The target was a cytoplasmic protein from Streptococcus.

Target sequence: MIMNKFQAFKETLSAESLKAVYDETRLEVASDEREGTEAFSVALATQMAINLIEKYHDWLNDNSK

Starting antibody Fv, with heavy chain (HC) and light chain (LC) each numbered sequentially: VH: QVQLKESGPGLVAPSQSLSITCTVSGFSVAINGVNWVRQPPEKGLEWLGMIIVLDLTVYNSALKSRLSITKDNSKSQVFLKMNSLQTDDTARYYCAMPWRRRGLSYWGQGTLVTVSA VL: NIMMTQSPSSLAVSAGEKVTMSCKSSQSFLDDDLYNRLIAWYQQKPGQSPKLLIYWASNRHSGVPDRFTGSGSGTDFTLTINSVQTEDLAVYYCHQRLYRQTFGGGTKLEIK

This is the structural model for those sequences.
Amino acid sequence: MIMNKFQAFKETLSAESLKAVYDETRLEVASDEREGTEAFSVALATQMAINLIEKYHDWLNDNSK
Amino acid sequence: QVQLKESGPGLVAPSQSLSITCTVSGFSVAINGVNWVRQPPEKGLEWLGMIIVLDLTVYNSALKSRLSITKDNSKSQVFLKMNSLQTDDTARYYCAMPWRRRGLSYWGQGTLVTVSA
Amino acid sequence: NIMMTQSPSSLAVSAGEKVTMSCKSSQSFLDDDLYNRLIAWYQQKPGQSPKLLIYWASNRHSGVPDRFTGSGSGTDFTLTINSVQTEDLAVYYCHQRLYRQTFGGGTKLEIK
């Protein structure tokens, strides 16, 4: 059941839509440390994952029956 | 629901350090950013800094040398430390959190800190 | 640092009147639509903590009455109260959330 919905959600993603999520994520992740450090990069990746999970959660609500 | 509560010393002598604790319930401090904001009496709001995912911090540039924000995820607590207090650091100190990339949706009641000889 | 300049610093109106207050950013982000996502407005009634009114420049927070409207883009943002109520007595702050966040100086609204 979840596998079918998750596959359908993944089909809505594109390079363009993922770039848009990344651009918003960059606005959220800030640090006094320079960009390009491992700590900064891991924080970006973590926040990107959270934001994608939120997007999936919202998609589920919009497509629930 | 989400609740934030600040706990601080009340009265502090000049040149001493301030420590305030923000206790958060109903919301994870591990993955949601926590902001500190202060308000001197009869004055406006001043953002002090924040701690976000993986303990990254950003501070108000004018105050950065005196500020430290840390957290303890297991206790749902975020800590503000400010060194070298002066009388103009007298203010009500708030912690606040956003709900998803929105503005600061959740605020504590604030704690008054008076810096007086 | 981005400065947020609010005007007027204070005003007094009668209940039922329309109020407009301004918030100007000292600079904008490269993409105005993305920068608008960083603009918020708060209401602080006497003796209370600030409360979020508007997020993303124009979206009302949950429970905020329809009389509150946020607008603007780029460097110029506006909060409008279409028909002021007595309970709207407060100071209103704008806020930019890009990197090192800043609040405007506030606009104090009094009801005659």

All structures and effects on binding were computed, not measured.

## Trial 1

HC T57H, HC R100N and LC R37N together sharply lowered predicted binding. In the starting design, HC Thr57 formed a backbone hydrogen bond with target Asp32, while HC Arg100 and LC Arg37 formed salt bridges with target Asp58 and Glu24, respectively. The variant could not be placed reliably on the target, possibly because neutral asparagines cannot replace those charge pairs.

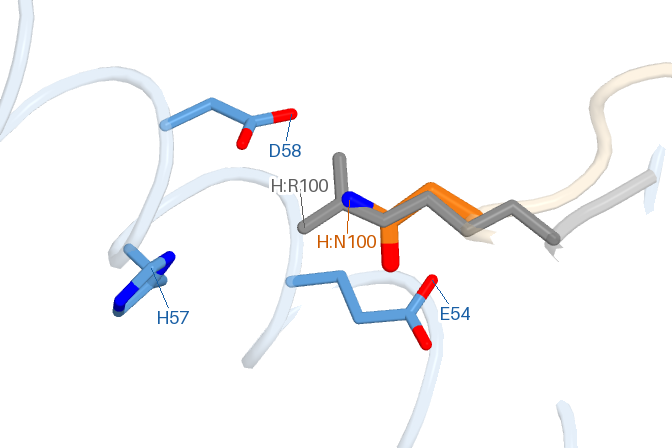
HC R100N is shown with the old side chain in gray, the new one in orange, and target Glu54, His57 and Asp58 in blue. The close-ups each come from a single predicted structure, whose polar contacts are dashed; a bond that most other predictions lack is treated as absent in the text.

## Trial 2

Following HC V58Y, the binder was predicted to bind more tightly. Valine had rested against target Ala30 and Ser31; tyrosine kept the Ala30 contact and hydrogen-bonded to its backbone, probably anchoring this target loop better. HC Leu56 and Thr57 gained contacts with target Arg34, and HC Lys64 paired with target Glu33, although HC Leu54 and Leu56 lost some packing. The variant became the parent sequence.

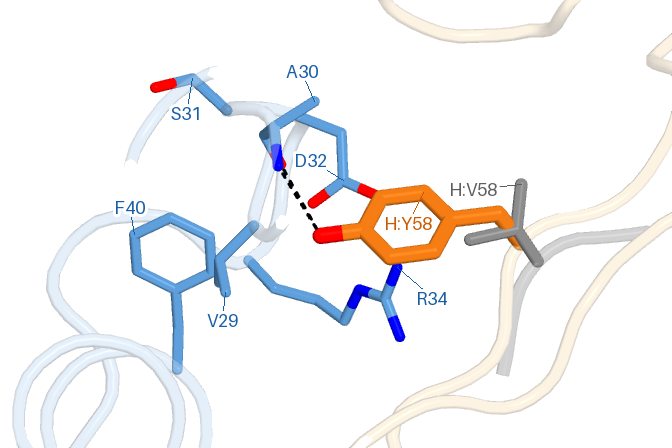
HC V58Y is shown beside target Ala30, Ser31 and Arg34.

## Trial 3

The HC R100K variant engaged the target less strongly than the parent sequence in the prediction. Lysine preserved this CDR-H3 position's salt bridge with target Asp58, so the contacts did not explain the decline. Arginine's broader guanidinium group may suit the carboxylate better.

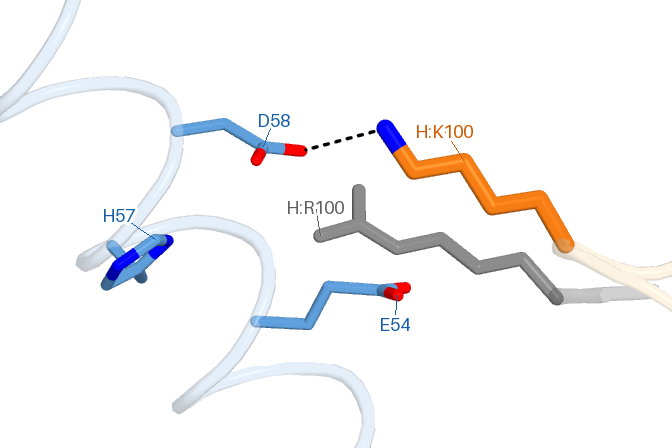
HC R100K is shown near target Glu54, His57 and Asp58.

## Trial 4

Here HC L54R and HC R101F raised predicted binding, and both were carried forward. In CDR-H2, Arg54 kept leucine's contacts with target Val42 and Thr46 and added Ala43. In CDR-H3, Phe101 lay against target Leu27 and Glu28, giving up arginine's salt bridges with target Glu24, Glu28 and Glu54 and its hydrogen bond to Asn51. Nonpolar packing may have outweighed those polar interactions, but neither change was tested alone.

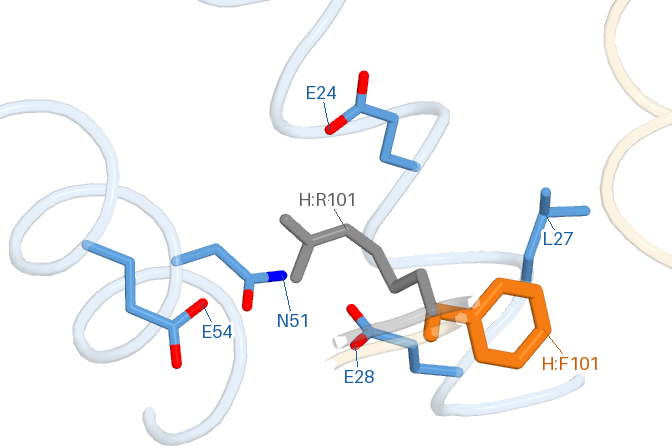
HC R101F is shown among target Glu24, Leu27, Glu28, Asn51 and Glu54.

## Trial 5

After HC L56A and LC Y99H, the binder was expected to bind far less tightly. HC Leu56 had contacted target Arg34 and Ala43, and LC Tyr99 had contacted target Ala30 and Asp32. No dependable complex emerged. Alanine may have been too short to replace leucine's packing, though the histidine could also have contributed.

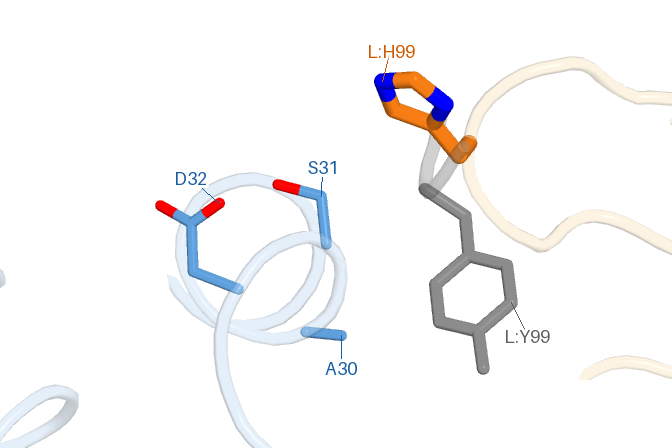
LC Y99H is shown beside target Ala30, Ser31 and Asp32.

## Trial 6

The HC I52W variant was modelled as engaging the target much less strongly than the parent sequence. Tryptophan retained isoleucine's contact with target Val29 and reached Gln47. However, HC Arg54 lost target Ala43 and Thr46, and HC Leu56 also lost Ala43, suggesting that the bulky ring pushed CDR-H2 away from the target helix.

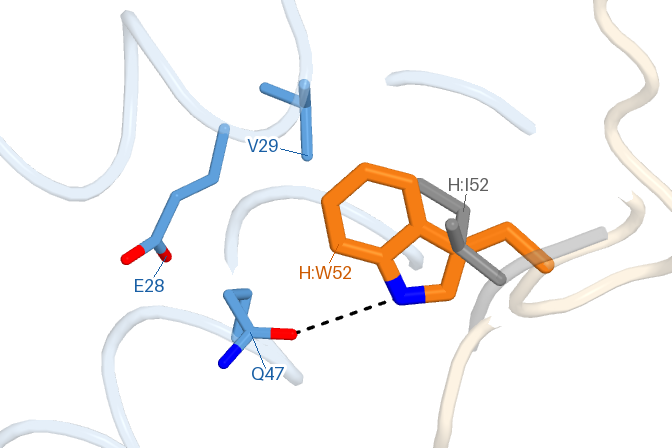
HC I52W is shown with target Glu28, Val29 and Gln47.

## Trial 7

Combining HC R54L, HC F101R and LC N36G lowered computed binding. HC Arg101 recovered its salt bridges and hydrogen bond but lacked phenylalanine's contact with target Leu27, while HC Leu54 held only target Val42. LC residue 36 had no stable target contact in either form. The result again suggested that packing mattered more here than charge pairing.

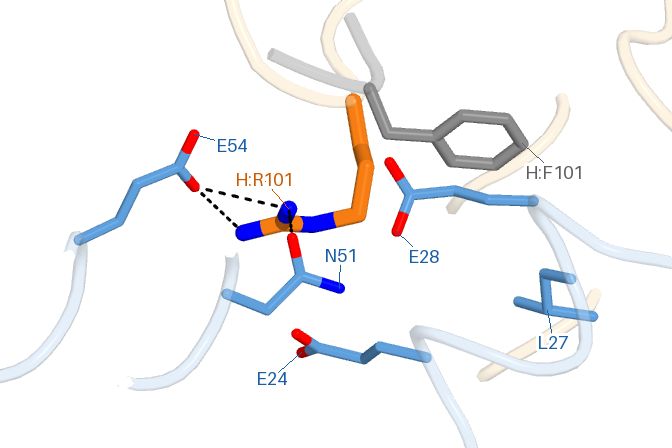
HC F101R is shown among target Glu24, Leu27, Glu28, Asn51 and Glu54.

## Trial 8

Following HC R54N, HC L56P and LC L34F, predicted binding was far weaker. The original HC residues had covered target Arg34, Val42, Ala43 and Thr46, and LC Leu34 had touched target Leu27. The variant's position on the target was uncertain. Proline may have distorted CDR-H2, and asparagine offers little nonpolar surface, but the individual effects were unresolved.

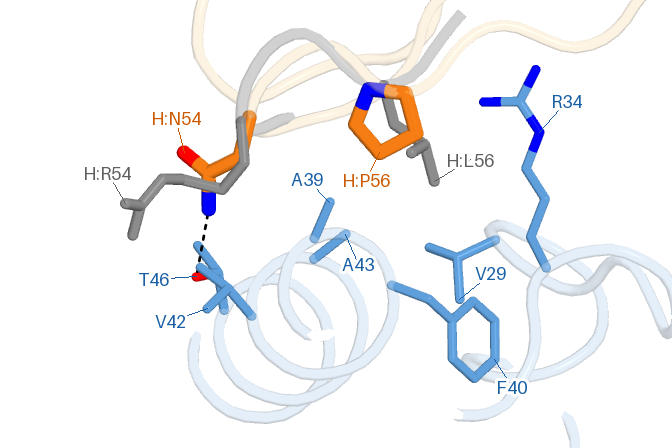
HC R54N and L56P are shown near target Arg34, Val42, Ala43 and Thr46.

## Trial 9

The variant carrying HC L56Y, Y58F and F101H was predicted to engage the target far less strongly than the parent sequence. HC Tyr56 kept leucine's partners, added target Ala39 and Phe40, and hydrogen-bonded to target Arg34. HC Phe58, lacking the hydroxyl, lost the hydrogen bond to target Ala30 and only grazed that loop. HC His101 hydrogen-bonded to target Glu28 and Asn51 but lost Leu27. The new contacts apparently did not offset the losses.

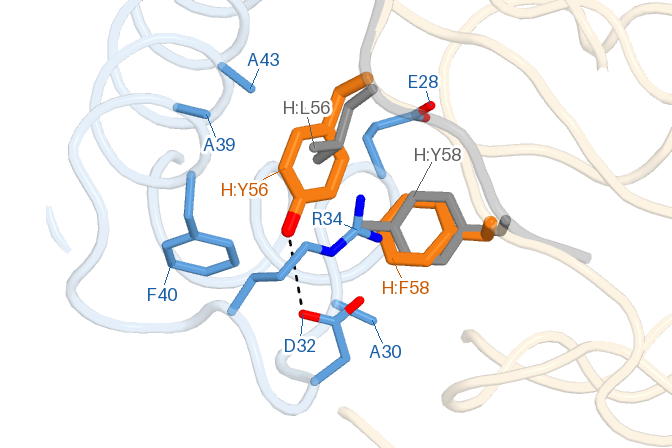
HC L56Y and Y58F are shown with target Ala30, Arg34, Ala39, Phe40 and Ala43.

## Trial 10

Here LC L38I kept predicted binding about steady. Both isomers contacted target Leu27 from CDR-L1, consistent with a hydrophobic contact tolerant of different branching. The parent sequence was retained.

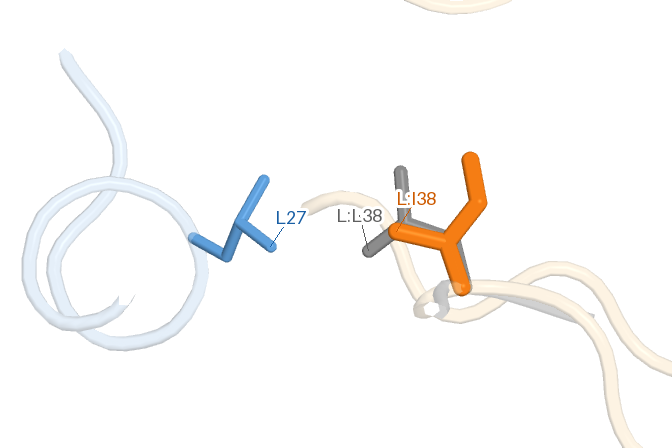
LC L38I is shown beside target Leu27.

## Trial 11

With HC I52M and HC F101N, the binder was expected to bind less tightly. Methionine only brushed target Val29, against which isoleucine had packed. Asparagine hydrogen-bonded to target Glu28 but lost phenylalanine's contact with Leu27. Reduced hydrophobic packing at either position could have accounted for the decline.

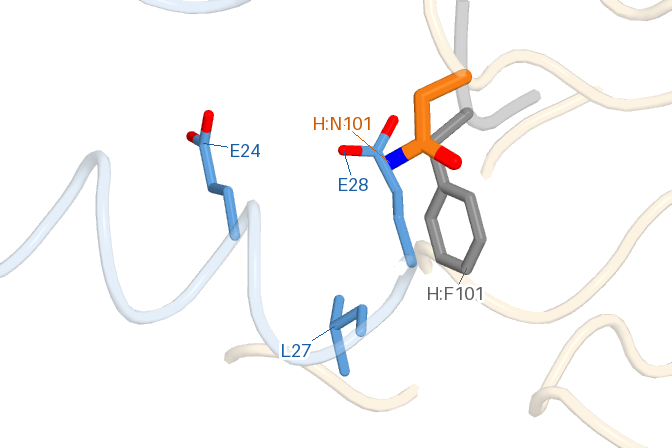
HC F101N is shown near target Glu24, Leu27 and Glu28.

## Trial 12

The HC R100A variant had much weaker computed binding than the parent sequence. Arginine had lain against target Glu54 and formed a salt bridge with Asp58; with alanine, no reliable binding arrangement was found. This single change suggested that the acidic stretch of helix called for a long, positively charged partner.

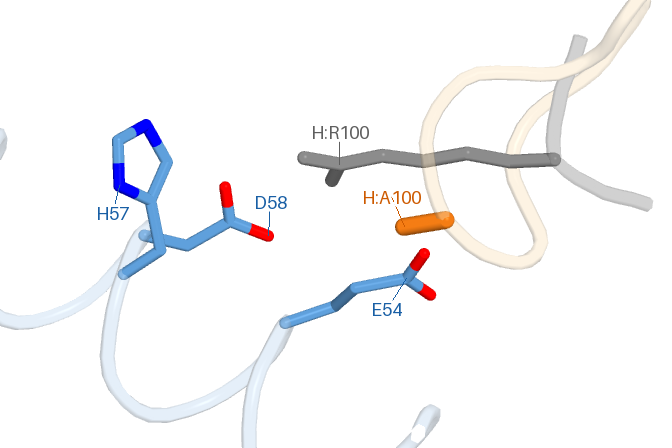
HC R100A is shown with target Glu54, His57 and Asp58.

## Trial 13

Together, LC D32S, R97L and Y99G raised predicted binding, and all entered the parent sequence. LC residues 32 and 97 made no persistent target contact before or after. In CDR-L3, Gly99 gave up tyrosine's packing against target Ala30 and Asp32, only skimming Ala30, while neighbouring LC Arg100 gained a salt bridge with target Glu33. Glycine may have given the loop room to adjust, although indirect effects of the other changes could not be excluded.

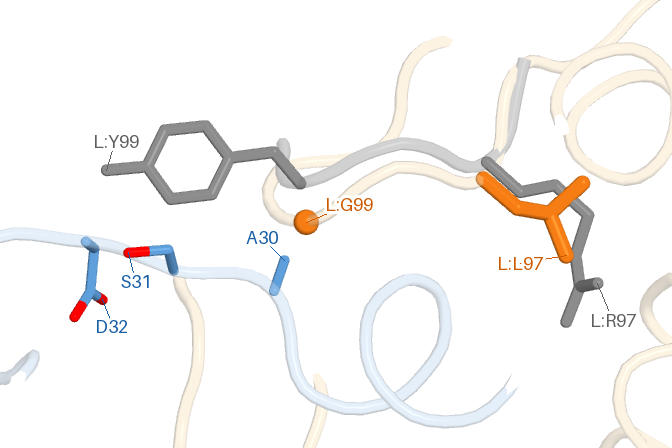
LC Y99G and R97L are shown with target Ala30, Ser31 and Asp32.

## Trial 14

Following LC L38I in this new background, the binder was predicted to bind about as tightly as the parent sequence. Isoleucine again preserved leucine's contact with target Leu27, and the change was not adopted.

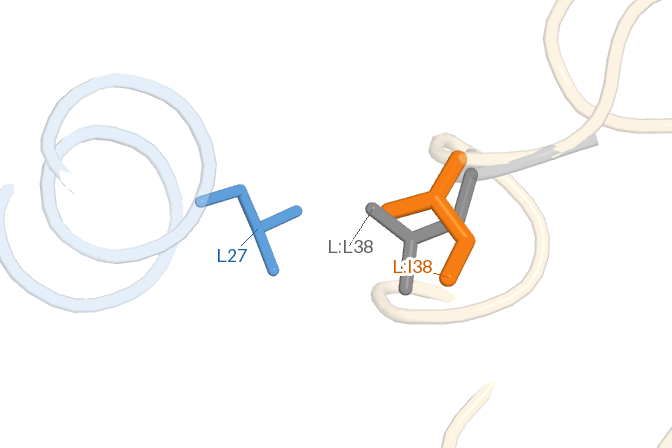
LC L38I is shown next to target Leu27.

## Trial 15

The LC H61A variant was modelled as engaging the target about as strongly as the parent sequence. Neither side chain at this CDR-L2 position made lasting target contact, which probably explained the tolerance. Histidine was kept.

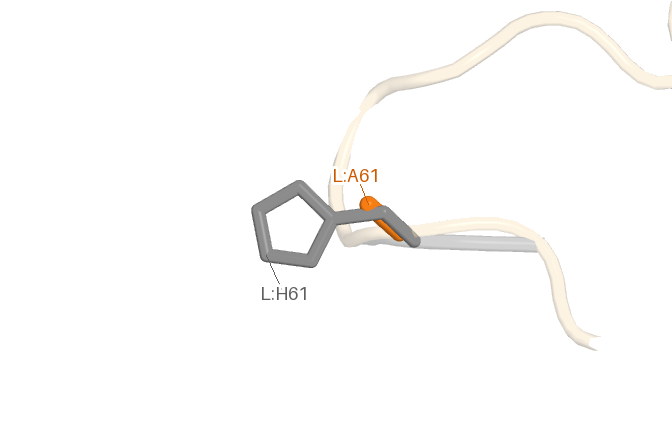
LC H61A is shown with no target residue close enough to draw.

## Trial 16

Here HC R54M left predicted binding essentially steady. Methionine contacted target Val42, Ala43 and Thr46 just as arginine had, suggesting that a long, flexible side chain mattered more than charge on this uncharged patch. Arginine was retained.

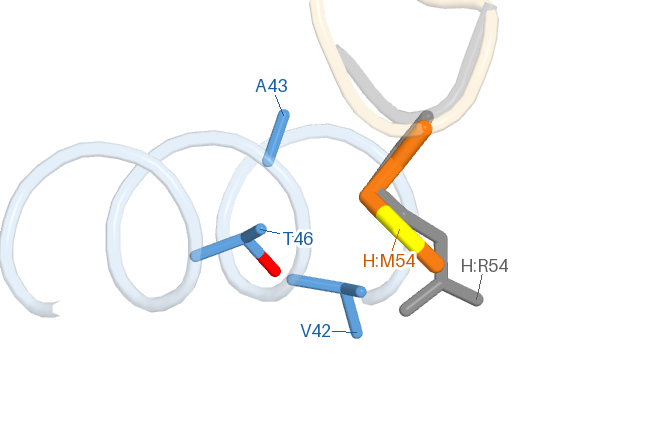
HC R54M is shown beside target Val42, Ala43 and Thr46.

## Trial 17

After HC Y58L, LC Y35F and LC G99P, the binder was expected to bind less tightly. HC Leu58 touched target Ser31 but lost tyrosine's hydrogen bond to Ala30, and HC Leu56 and Thr57 exchanged target Arg34 for nearby loop residues. LC Phe35 kept target Leu27 and added Asp23, while LC Pro99 packed against target Leu27 and Ala30. The extra LC packing may have failed to compensate for the rearranged CDR-H2 contacts, or proline may have constrained CDR-L3.

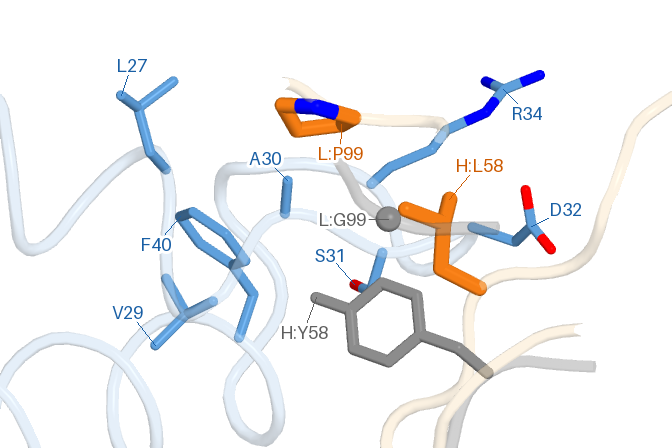
HC Y58L and LC G99P are shown with target Leu27, Ala30, Ser31 and Arg34.

## Trial 18

The variant with HC R54L and LC G99Y engaged the target less strongly than the parent sequence in the prediction. HC Leu54 kept target Val42 but lost Ala43 and Thr46, and HC Leu56 also lost Ala43. LC Tyr99 regained target Ala30 and Asp32, while LC Arg100 lost its salt bridge with target Glu33. Either leucine's shorter reach or tyrosine's bulk could have been responsible.

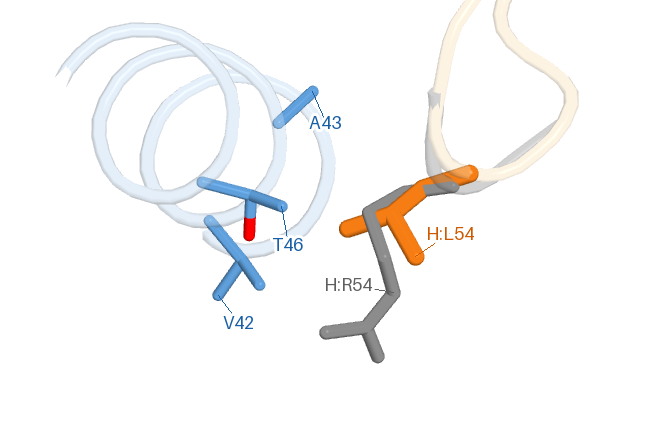
HC R54L is shown near target Val42, Ala43 and Thr46.

## Final design and target preferences

The best design came from trial 13 and had far stronger predicted binding than the start, with a confidently modelled interface. It carried HC L54R, V58Y and R101F, and LC D32S, R97L and Y99G.

Final sequence: VH: QVQLKESGPGLVAPSQSLSITCTVSGFSVAINGVNWVRQPPEKGLEWLGMIIVRDLTYYNSALKSRLSITKDNSKSQVFLKMNSLQTDDTARYYCAMPWRFRGLSYWGQGTLVTVSA VL: NIMMTQSPSSLAVSAGEKVTMSCKSSQSFLDSDLYNRLIAWYQQKPGQSPKLLIYWASNRHSGVPDRFTGSGSGTDFTLTINSVQTEDLAVYYCHQLLGRQTFGGGTKLEIK

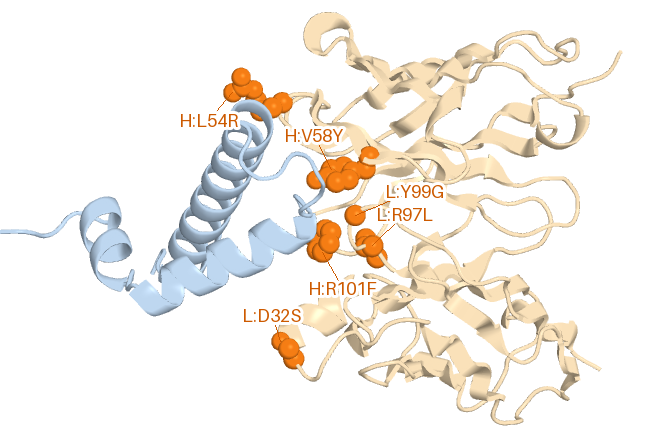
The final complex is shown with the target in pale blue, the binder in pale orange, and side chains differing from the start as orange spheres.

The predictions favored close packing along CDR-H2: isoleucine at HC 52 against target Val29, a long arginine or methionine at HC 54 across target Val42, Ala43 and Thr46, leucine at HC 56, and tyrosine at HC 58 bonding to the target Ala30 backbone. Around target Leu27, they favored a hydrophobic cluster of HC Phe101, LC Leu34, LC Tyr35, and leucine or isoleucine at LC 38.

Among charge pairs, HC Arg100 with target Asp58 had the clearest support, since even lysine fell short. The best design also paired LC Arg37 with target Glu24, HC Lys64 with target Glu33, and LC Arg100, beside a small Gly99, with target Asp32 and Glu33.

The predictions argued against tryptophan at HC 52 and against shortening HC Arg100. With less certainty, because these changes came in combinations, they also disfavored polar residues at HC 101, replacing HC Leu56, losing the HC Tyr58 hydroxyl, and bulk at LC 99.